Side-chain edits in a nanobody against a Vibrionales YqcC-like protein

The target is a YqcC-like domain-containing protein from Vibrionales.

Target sequence: MTAATLFVLLQQLEDELRQSGVWQTAAPAEHALQSTQPFALDTLEPHEWLQWIFLPRMQQMIEQQMTLPSGFLLSPYFEEVWKEREEFAAVMLVLNRIDKVCQ

Starting nanobody, numbered sequentially rather than by an antibody scheme: EVQLVESGGGLVQPGGSLTLSCAASGFTFSIAGMAWYRQAPGKKRELVAGISSGGSTRYADSVKGRFTISRDNAKNSVYLQMNSLRAEDTAVYYCAAFIPFGGDPRAFLFYWGQGTLVTVSS

The two are predicted to dock like this:
């Protein structure tokens, strides 16, 4: 897995979130971004966690040439919370690819 | 590397009890959130119980009052005490870890064990 490959997938994730109609122009309230719960379940929608927590932090790590995390899986969580949301099917494909390359 | 190893699954009769254990390694356990998920045949993986790094717990409605999650930071372990088991509790149970990434205590990634089978049958 290379940083360049992950960078492309993160751009694809943003593109698919935009195509799904959920990309926001205004950030959630500061307290929502300060959640200590997994996926910010108490304060953020799943797509908000991707847009405002996951993407910016991963992009920052790539820009700073930090050691990238590996061995995680996003798909089990998003498959459950979006099980009846076909509008996220394309997003799920990108999440599956991120999981694979970050093995 | 992150490793989560579940144990304690098995065959049990309705009304019985089991304790699941998850031994964790490869990360700083005390700053991670931990959870148990389960997956029954033909269903998607669902949250059973979670415990934050600070010890706050949450439970699925279907197990509240019957299951208890706990953690032991000295042993890098999380436990699920399951009482009053029912046939519908039959599933593969997965340990999950929500580990901060990039030096941000608010940003977590999800790591999963291989699972342990619990069968509740008469």
């Amino acid at each position: 897995m290379t940083a360049a490959t992950l960078f492309v997938l993160l751009q694809q994730l943003e593109d698919e979130l935009r195509q799904s109609g959920v990309w926001q122009t205004a950030a959630p309230a500061e307290h929502a971004l300060q959640s200590t719960q997994p996926f910010a379940l108490d304060t953020l929608e799943p797509h908000e966690w991707l847009q405002w927590i996951f993407l910016p932090r991963m992009q920052q790590m790539i820009e700073q040439q930090m050691t990238l995390p590996s061995g995680f899986l996003l798909s089990p969580y998003f498959e459950e919370v979006w099980k009846e949301r076909e509008e996220f099917a394309a997003v799920m494909l990108v999440l599956n690819r991120i999981d694979k390359v970050c093995q | 590397e992150v490793q989560l190893v579940e144990s304690g699954g098995g065959l049990v009769q309705p009304g019985g009890s089991l304790t699941l254990s998850c031994a964790a390694s490869g990360f700083t356990f005390s700053i991670a959130g931990m959870a148990w998920y389960r997956q029954a045949p033909g269903k998607k993986r669902e949250l059973v119980a979670g415990i934050s790094s600070g010890g706050s717990t949450r439970y699925a409605d279907s197990v509240k009052g019957r299951f208890t999650i706990s953690r032991d930071n000295a042993k890098n372990s999380v436990y699920l005490q399951m009482n009053s088991l029912r046939a519908e509790d039959t599933a593969v149970y997965y340990c999950a870890a929500f580990i901060p990434f990039g030096g941000d205590p608010r940003a977590f990634l999800f790591y999963w064990g291989q699972g342990t089978l619990v069968t509740v049958s008469s």

All structures and binding outcomes here are computed predictions, not measurements.

The first mutant carries G33→D in the binder's CDR1, and predicted binding is much stronger. Glycine has no steady contact with the target, whereas aspartate lies against target loop residues P38 and F39. CDR3 adjusts too: binder A107 meets target R57, binder F110 trades target F39 for L74 and Y77, and binder F108 leaves target T36. The side chain probably fills a gap, though the CDR3 changes may contribute. This mutant becomes the parent, the design on which further edits are made.

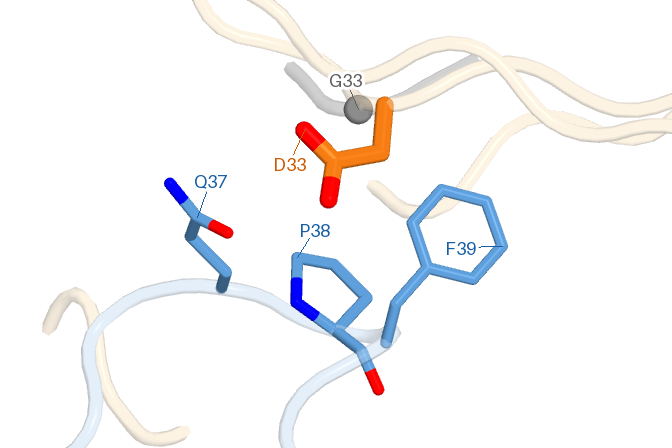
G33→D beside target Q37, P38 and F39, with the old side chain in gray, the new one in orange and target residues in blue. In every panel, a dashed line is a polar contact in that particular model; only those that persist from model to model count as bonds in the text.

F108→H, in CDR3, is predicted to diminish binding. In the parent, the phenylalanine rests on target L41 and W49. Histidine instead sits against target T36 and hydrogen bonds to its backbone. Binder F110 shifts from target W49 to F39, while binder A107 and W112 lose target R57 and Y77, respectively. In this parent, the new hydrogen bond apparently does not repay the lost hydrophobic contact.

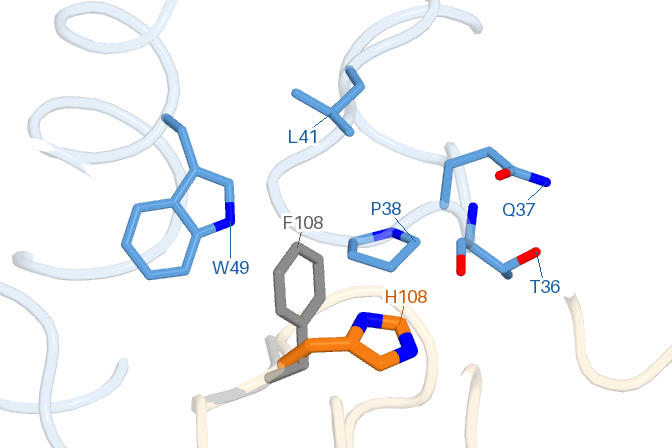
F108→H with target T36, Q37, P38, L41 and W49.

With F108→L, predicted affinity is about the same. Leucine touches target A40 in place of L41 and W49, and binder W112 loses target Y77. An aromatic ring therefore seems dispensable here, but with nothing gained the parent keeps its phenylalanine.

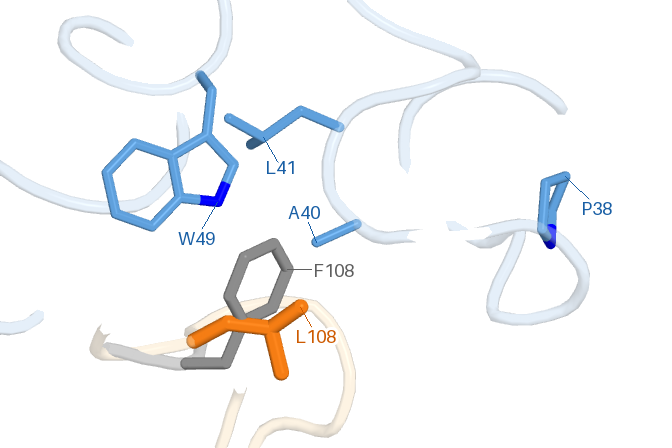
F108→L among target P38, A40, L41 and W49.

Next door in CDR3, A107→S leaves the modelled interaction essentially unchanged. Serine keeps alanine's contact with target R57 and adds a hydrogen bond to it. Such a bond may be worth little because both partners can already bond to water. The edit is not carried forward.

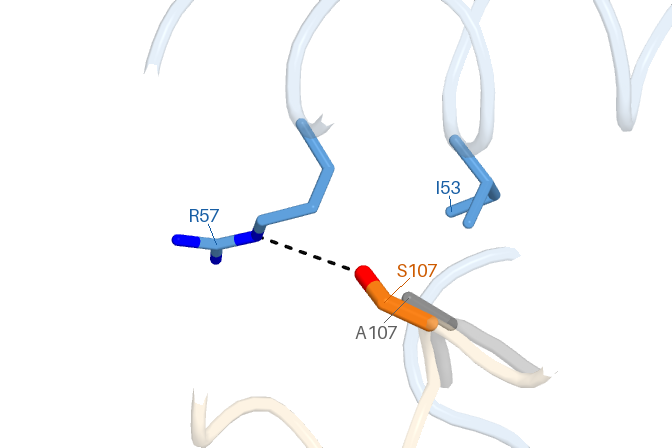
A107→S next to target I53 and R57.

The CDR3 mutant L109→V is far less likely to bind, by the model. The parent's leucine sits in a hydrophobic patch formed by target F54, P69 and F72. Valine is a carbon shorter and may not reach into it. The mutant cannot be placed reliably on the target, so this reading rests on the parent's contacts.

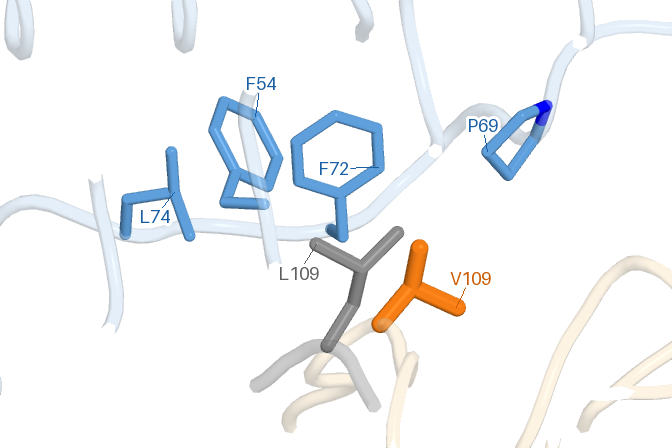
L109→V with target F54, P69, F72 and L74.

Back in CDR1, D33→Y makes predicted binding weaker. Aspartate touches both P38 and F39 of the target, but tyrosine keeps only P38. Binder A107 also loses target R57, although binder framework residue K44 gains target E79. Since aspartate outperforms both glycine and tyrosine, a modest side chain may fit this loop best. D33 stays.

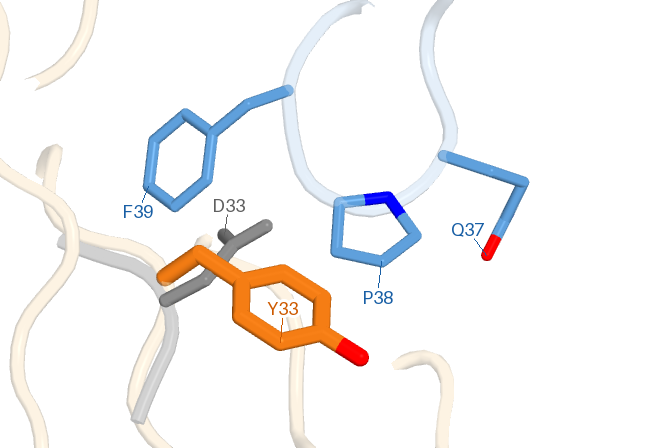
D33→Y beside target Q37, P38 and F39.

On changing CDR3 with D104→Q, predicted affinity decreases sharply. The aspartate lies against R57 on a target helix and forms a salt bridge with it. Glutamine is longer and neutral, and the model finds no dependable arrangement for this complex. Loss of the charge pair is the likeliest cause.

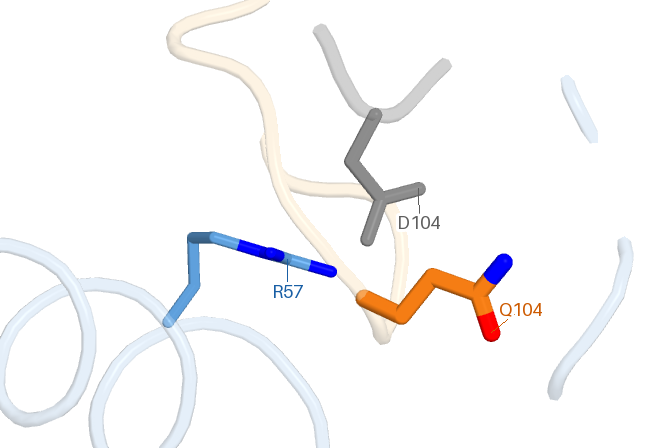
D104→Q laid onto the parent's pose, with target R57.

L109→R is predicted to diminish binding greatly. Leucine's contacts with target F54, P69 and F72 are all nonpolar, and with arginine the binding mode becomes uncertain. Burying a long, charged side chain among those rings would presumably be costly.

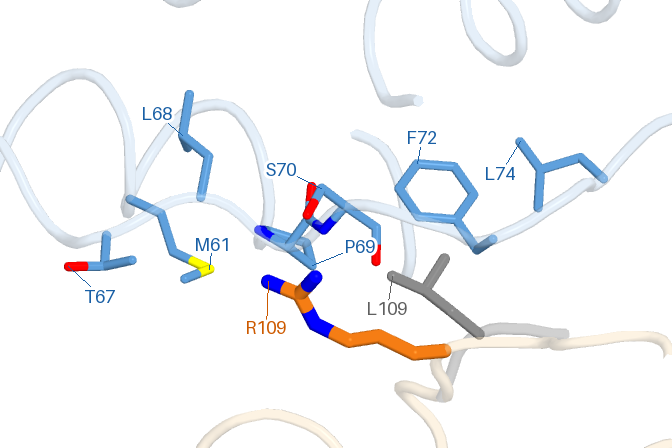
L109→R with target M61, T67, L68, P69, S70, F72 and L74.

With Y111→N, at the end of CDR3, the modelled interaction gets much weaker. Tyrosine covers target G71 and F72, where the glycine leaves backbone accessible to a broad ring. The small, polar asparagine probably cannot cover that surface, and the mutant has no trustworthy placement.

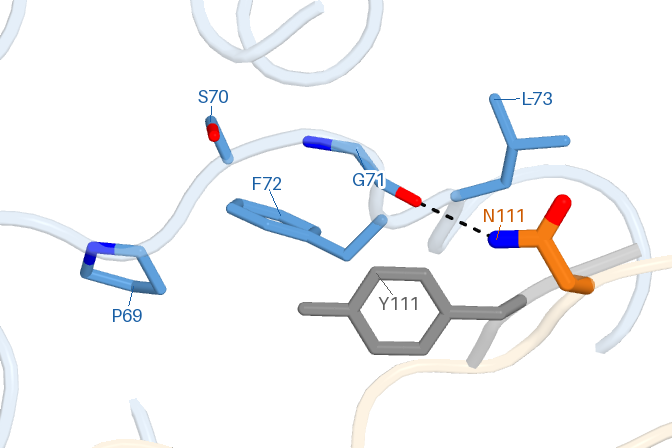
Y111→N along target P69, S70, G71, F72 and L73.

The next CDR3 edit is G102→R, and predicted binding is far weaker. Glycine only grazes target R57, and the model cannot settle on a complex for the mutant. Arginine may crowd the site, and it would bring a positive charge close to the target's own.

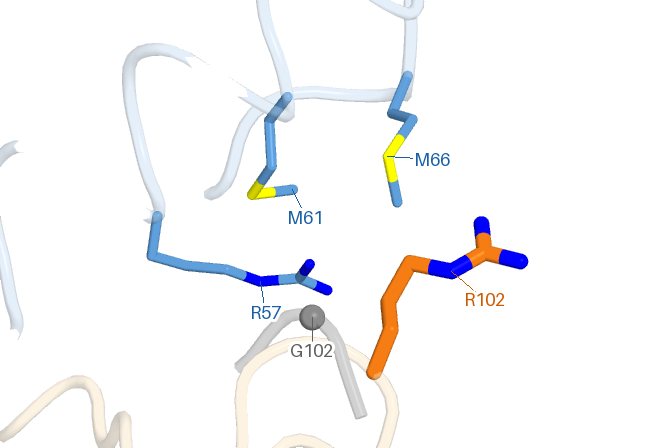
G102→R near target R57, M61 and M66.

For L109→I, predicted affinity decreases steeply. Isoleucine matches leucine in size and is just as nonpolar, yet no convincing complex replaces the one with leucine against target F54, P69 and F72. Like valine, it branches right beside the backbone. Together, the three replacements suggest that this patch selects for leucine's shape as well as its hydrophobicity.

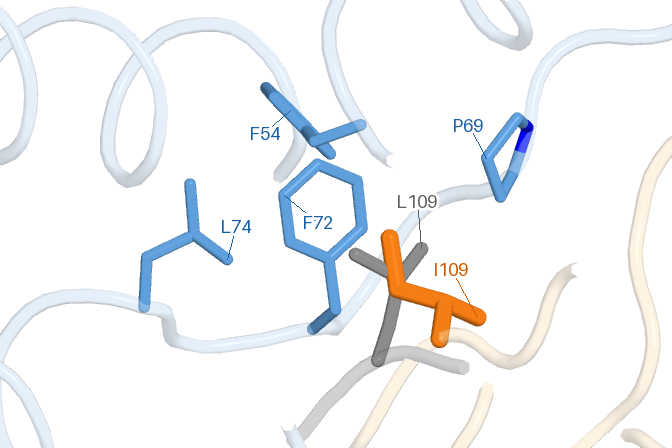
L109→I with target F54, P69, F72 and L74.

F110→D, also in CDR3, makes the nanobody much less likely to bind, by the model. Phenylalanine contacts target W49, L74 and Y77, while its backbone hydrogen bonds to that of target L73. Aspartate would put a charge into these largely hydrophobic surroundings, which may be why the mutant cannot be positioned with confidence.

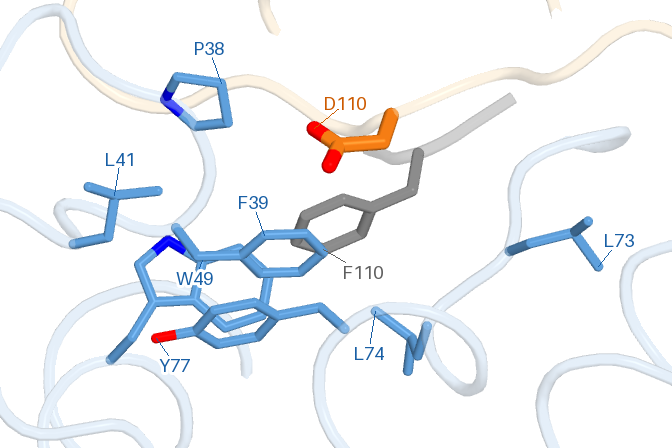
F110→D among target P38, F39, L41, W49, L73, L74 and Y77.

The modelled interaction gets far weaker with P100→T in CDR3. Contacts do not explain this, as the proline has no steady partner on the target and the mutant's placement is uncertain. One possibility is that proline's restricted backbone holds the loop in the shape its neighbours need.

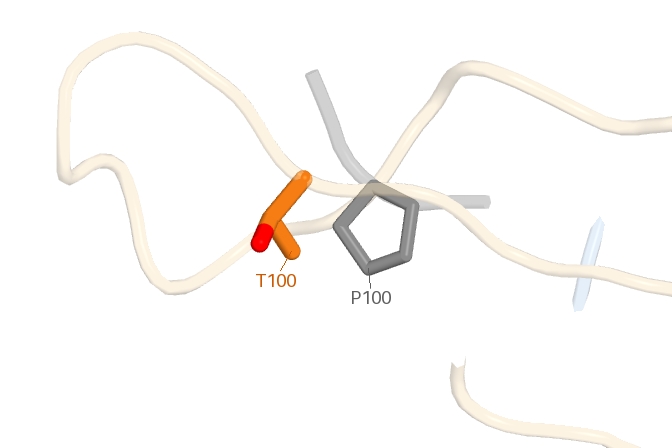
P100→T, with no target residue close enough to be drawn.

Y111→L is predicted to diminish binding severely. The tyrosine's contact with target G71 and F72 gives way to a poorly defined complex. Neither polar asparagine nor nonpolar leucine can stand in, which suggests that the flat ring matters, although a role for its hydroxyl is not excluded.

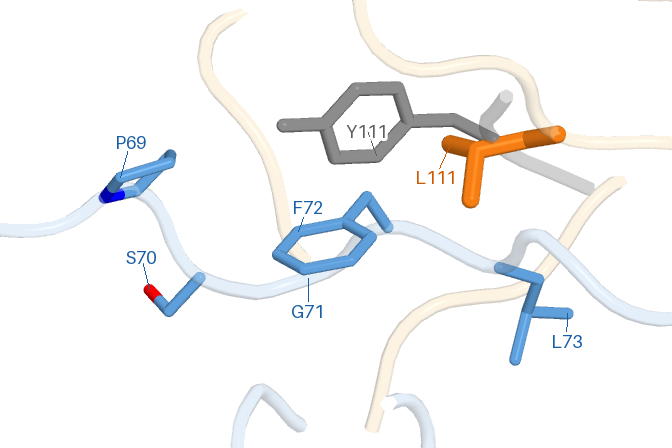
Y111→L along target P69, S70, G71, F72 and L73.

With F110→I, predicted affinity increases greatly. Isoleucine keeps the backbone hydrogen bond with target L73 and the contacts with L74 and Y77, but gives up W49. Binder F108 gains target F39, while binder R106 and W112 lose target Q34 and Y77, respectively. Set beside the aspartate result, this suggests a site that needs a hydrophobic side chain and accommodates a compact one more easily than a ring. The mutant, carrying D33 and I110, becomes the parent.

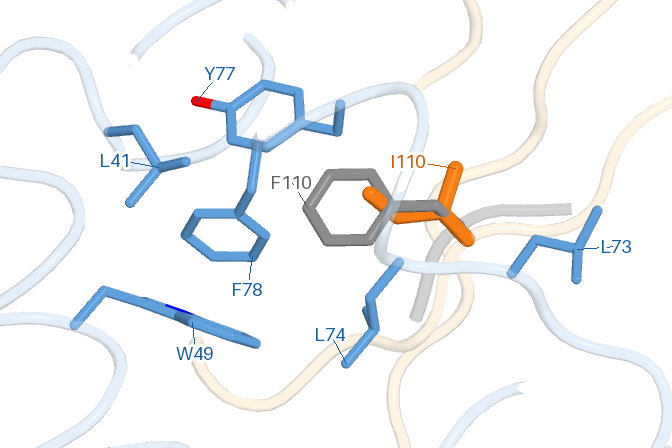
F110→I among target L41, W49, L73, L74, Y77 and F78.

Made on this parent, F108→H is predicted to boost binding. Phenylalanine here touches target F39 and W49, whereas histidine lies against P38. Binder R45 gains target P76, binder F98 gains target P38, and binder F101 gains target P69. In exchange, target F39 loses its contacts with binder D33 and A35, including its backbone hydrogen bond to D33. The same edit is unfavorable alongside binder F110, so the smaller I110 plausibly lets histidine and the loop settle differently. H108 joins the parent.

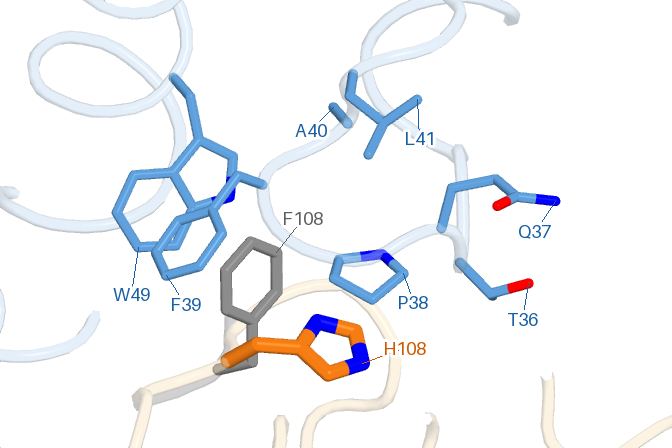
F108→H with target T36, Q37, P38, F39, A40, L41 and W49.

In the binder's CDR2, R58→N makes little difference to predicted binding. Arginine just brushes target L41, and asparagine has no lasting contact. The position seems peripheral, and the parent is retained.

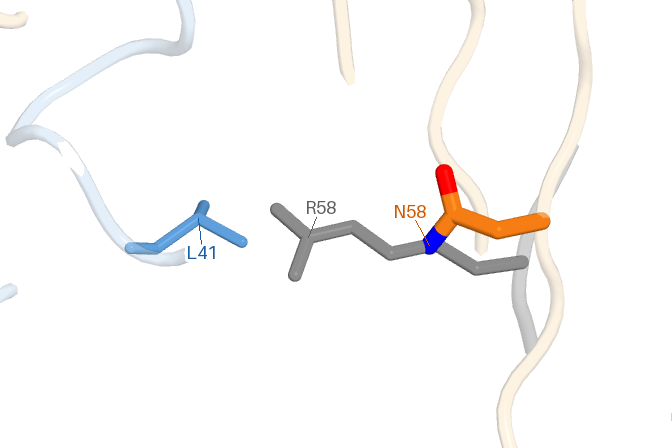
Binder R58→N near target L41.

A107→Q gives much weaker predicted binding. Alanine in this parent makes only light contact with target W49, I53 and R57. Glutamine sits more firmly against I53 and R57, but binder F101 loses target F54 and P69, and binder L109 loses target L74. As serine is tolerated in the earlier parent, size is the likely problem: a longer side chain may prop the loop away from its hydrophobic partners.

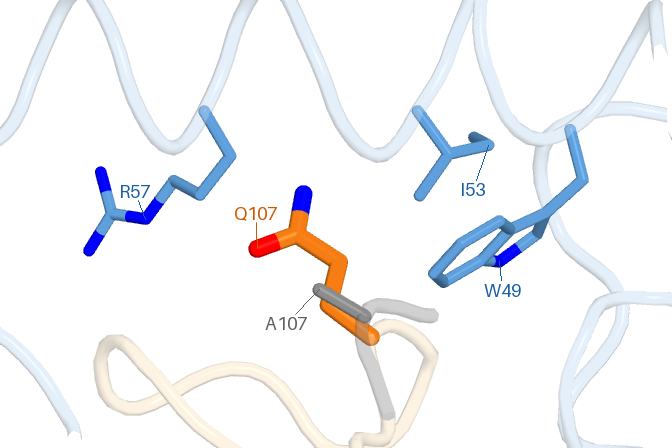
A107→Q beside target W49, I53 and R57.

With G102→S, predicted affinity holds roughly steady. Serine turns glycine's glancing contacts with target R57 and M61 into fuller ones, without evident benefit. There appears to be room for a small neutral residue, though not for arginine. The parent keeps glycine.

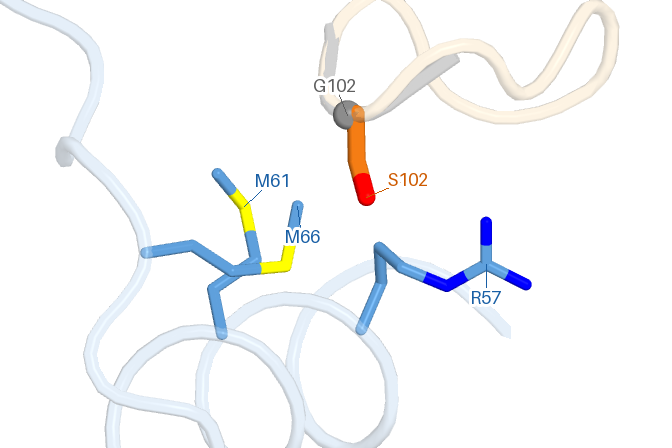
G102→S near target R57, M61 and M66.

The best design in the series combines G33→D, F108→H and F110→I. Its predicted binding is far stronger than that of the starting nanobody, and its interface is modelled with confidence.

Final sequence: EVQLVESGGGLVQPGGSLTLSCAASGFTFSIADMAWYRQAPGKKRELVAGISSGGSTRYADSVKGRFTISRDNAKNSVYLQMNSLRAEDTAVYYCAAFIPFGGDPRAHLIYWGQGTLVTVSS

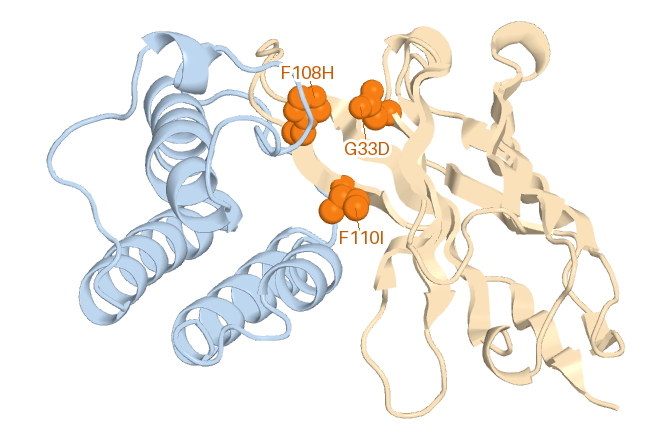
The whole final complex, with the target in pale blue, the binder in pale orange and the side chains that differ from the start as orange spheres.

Against this target, the predictions favor an interface carried by CDR3, with a hydrophobic run at binder positions 109 to 111. They prefer leucine at 109, against target F54, P69, F72 and L74. At 110 they prefer isoleucine, which touches target F39, L74 and Y77 and pairs its backbone with L73. At 111 they prefer tyrosine, over target G71 and F72. Binder F101 lies against the target helix bearing F54, R57, M58 and M61, and binder W112 hydrogen bonds to the backbone of target L73, though no mutant tests either position.

Around that core, the predictions favor binder proline at 100, perhaps for loop shape, and aspartate at 104, which pairs with target R57 in an earlier parent. Small residues suit binder positions 102 and 107. Near target P38, the binder does best with aspartate at 33 and histidine at 108, the latter when 110 is isoleucine rather than phenylalanine.

The things to avoid in the binder, by the model, are charge at 109 or 110, branching next to the backbone at 109, loss of the ring at 111, replacement of P100 or D104, and bulky side chains at 33, 102 or 107. An added hydrogen bond or contact does not by itself raise predicted affinity, especially if it comes at the expense of the hydrophobic fit nearby.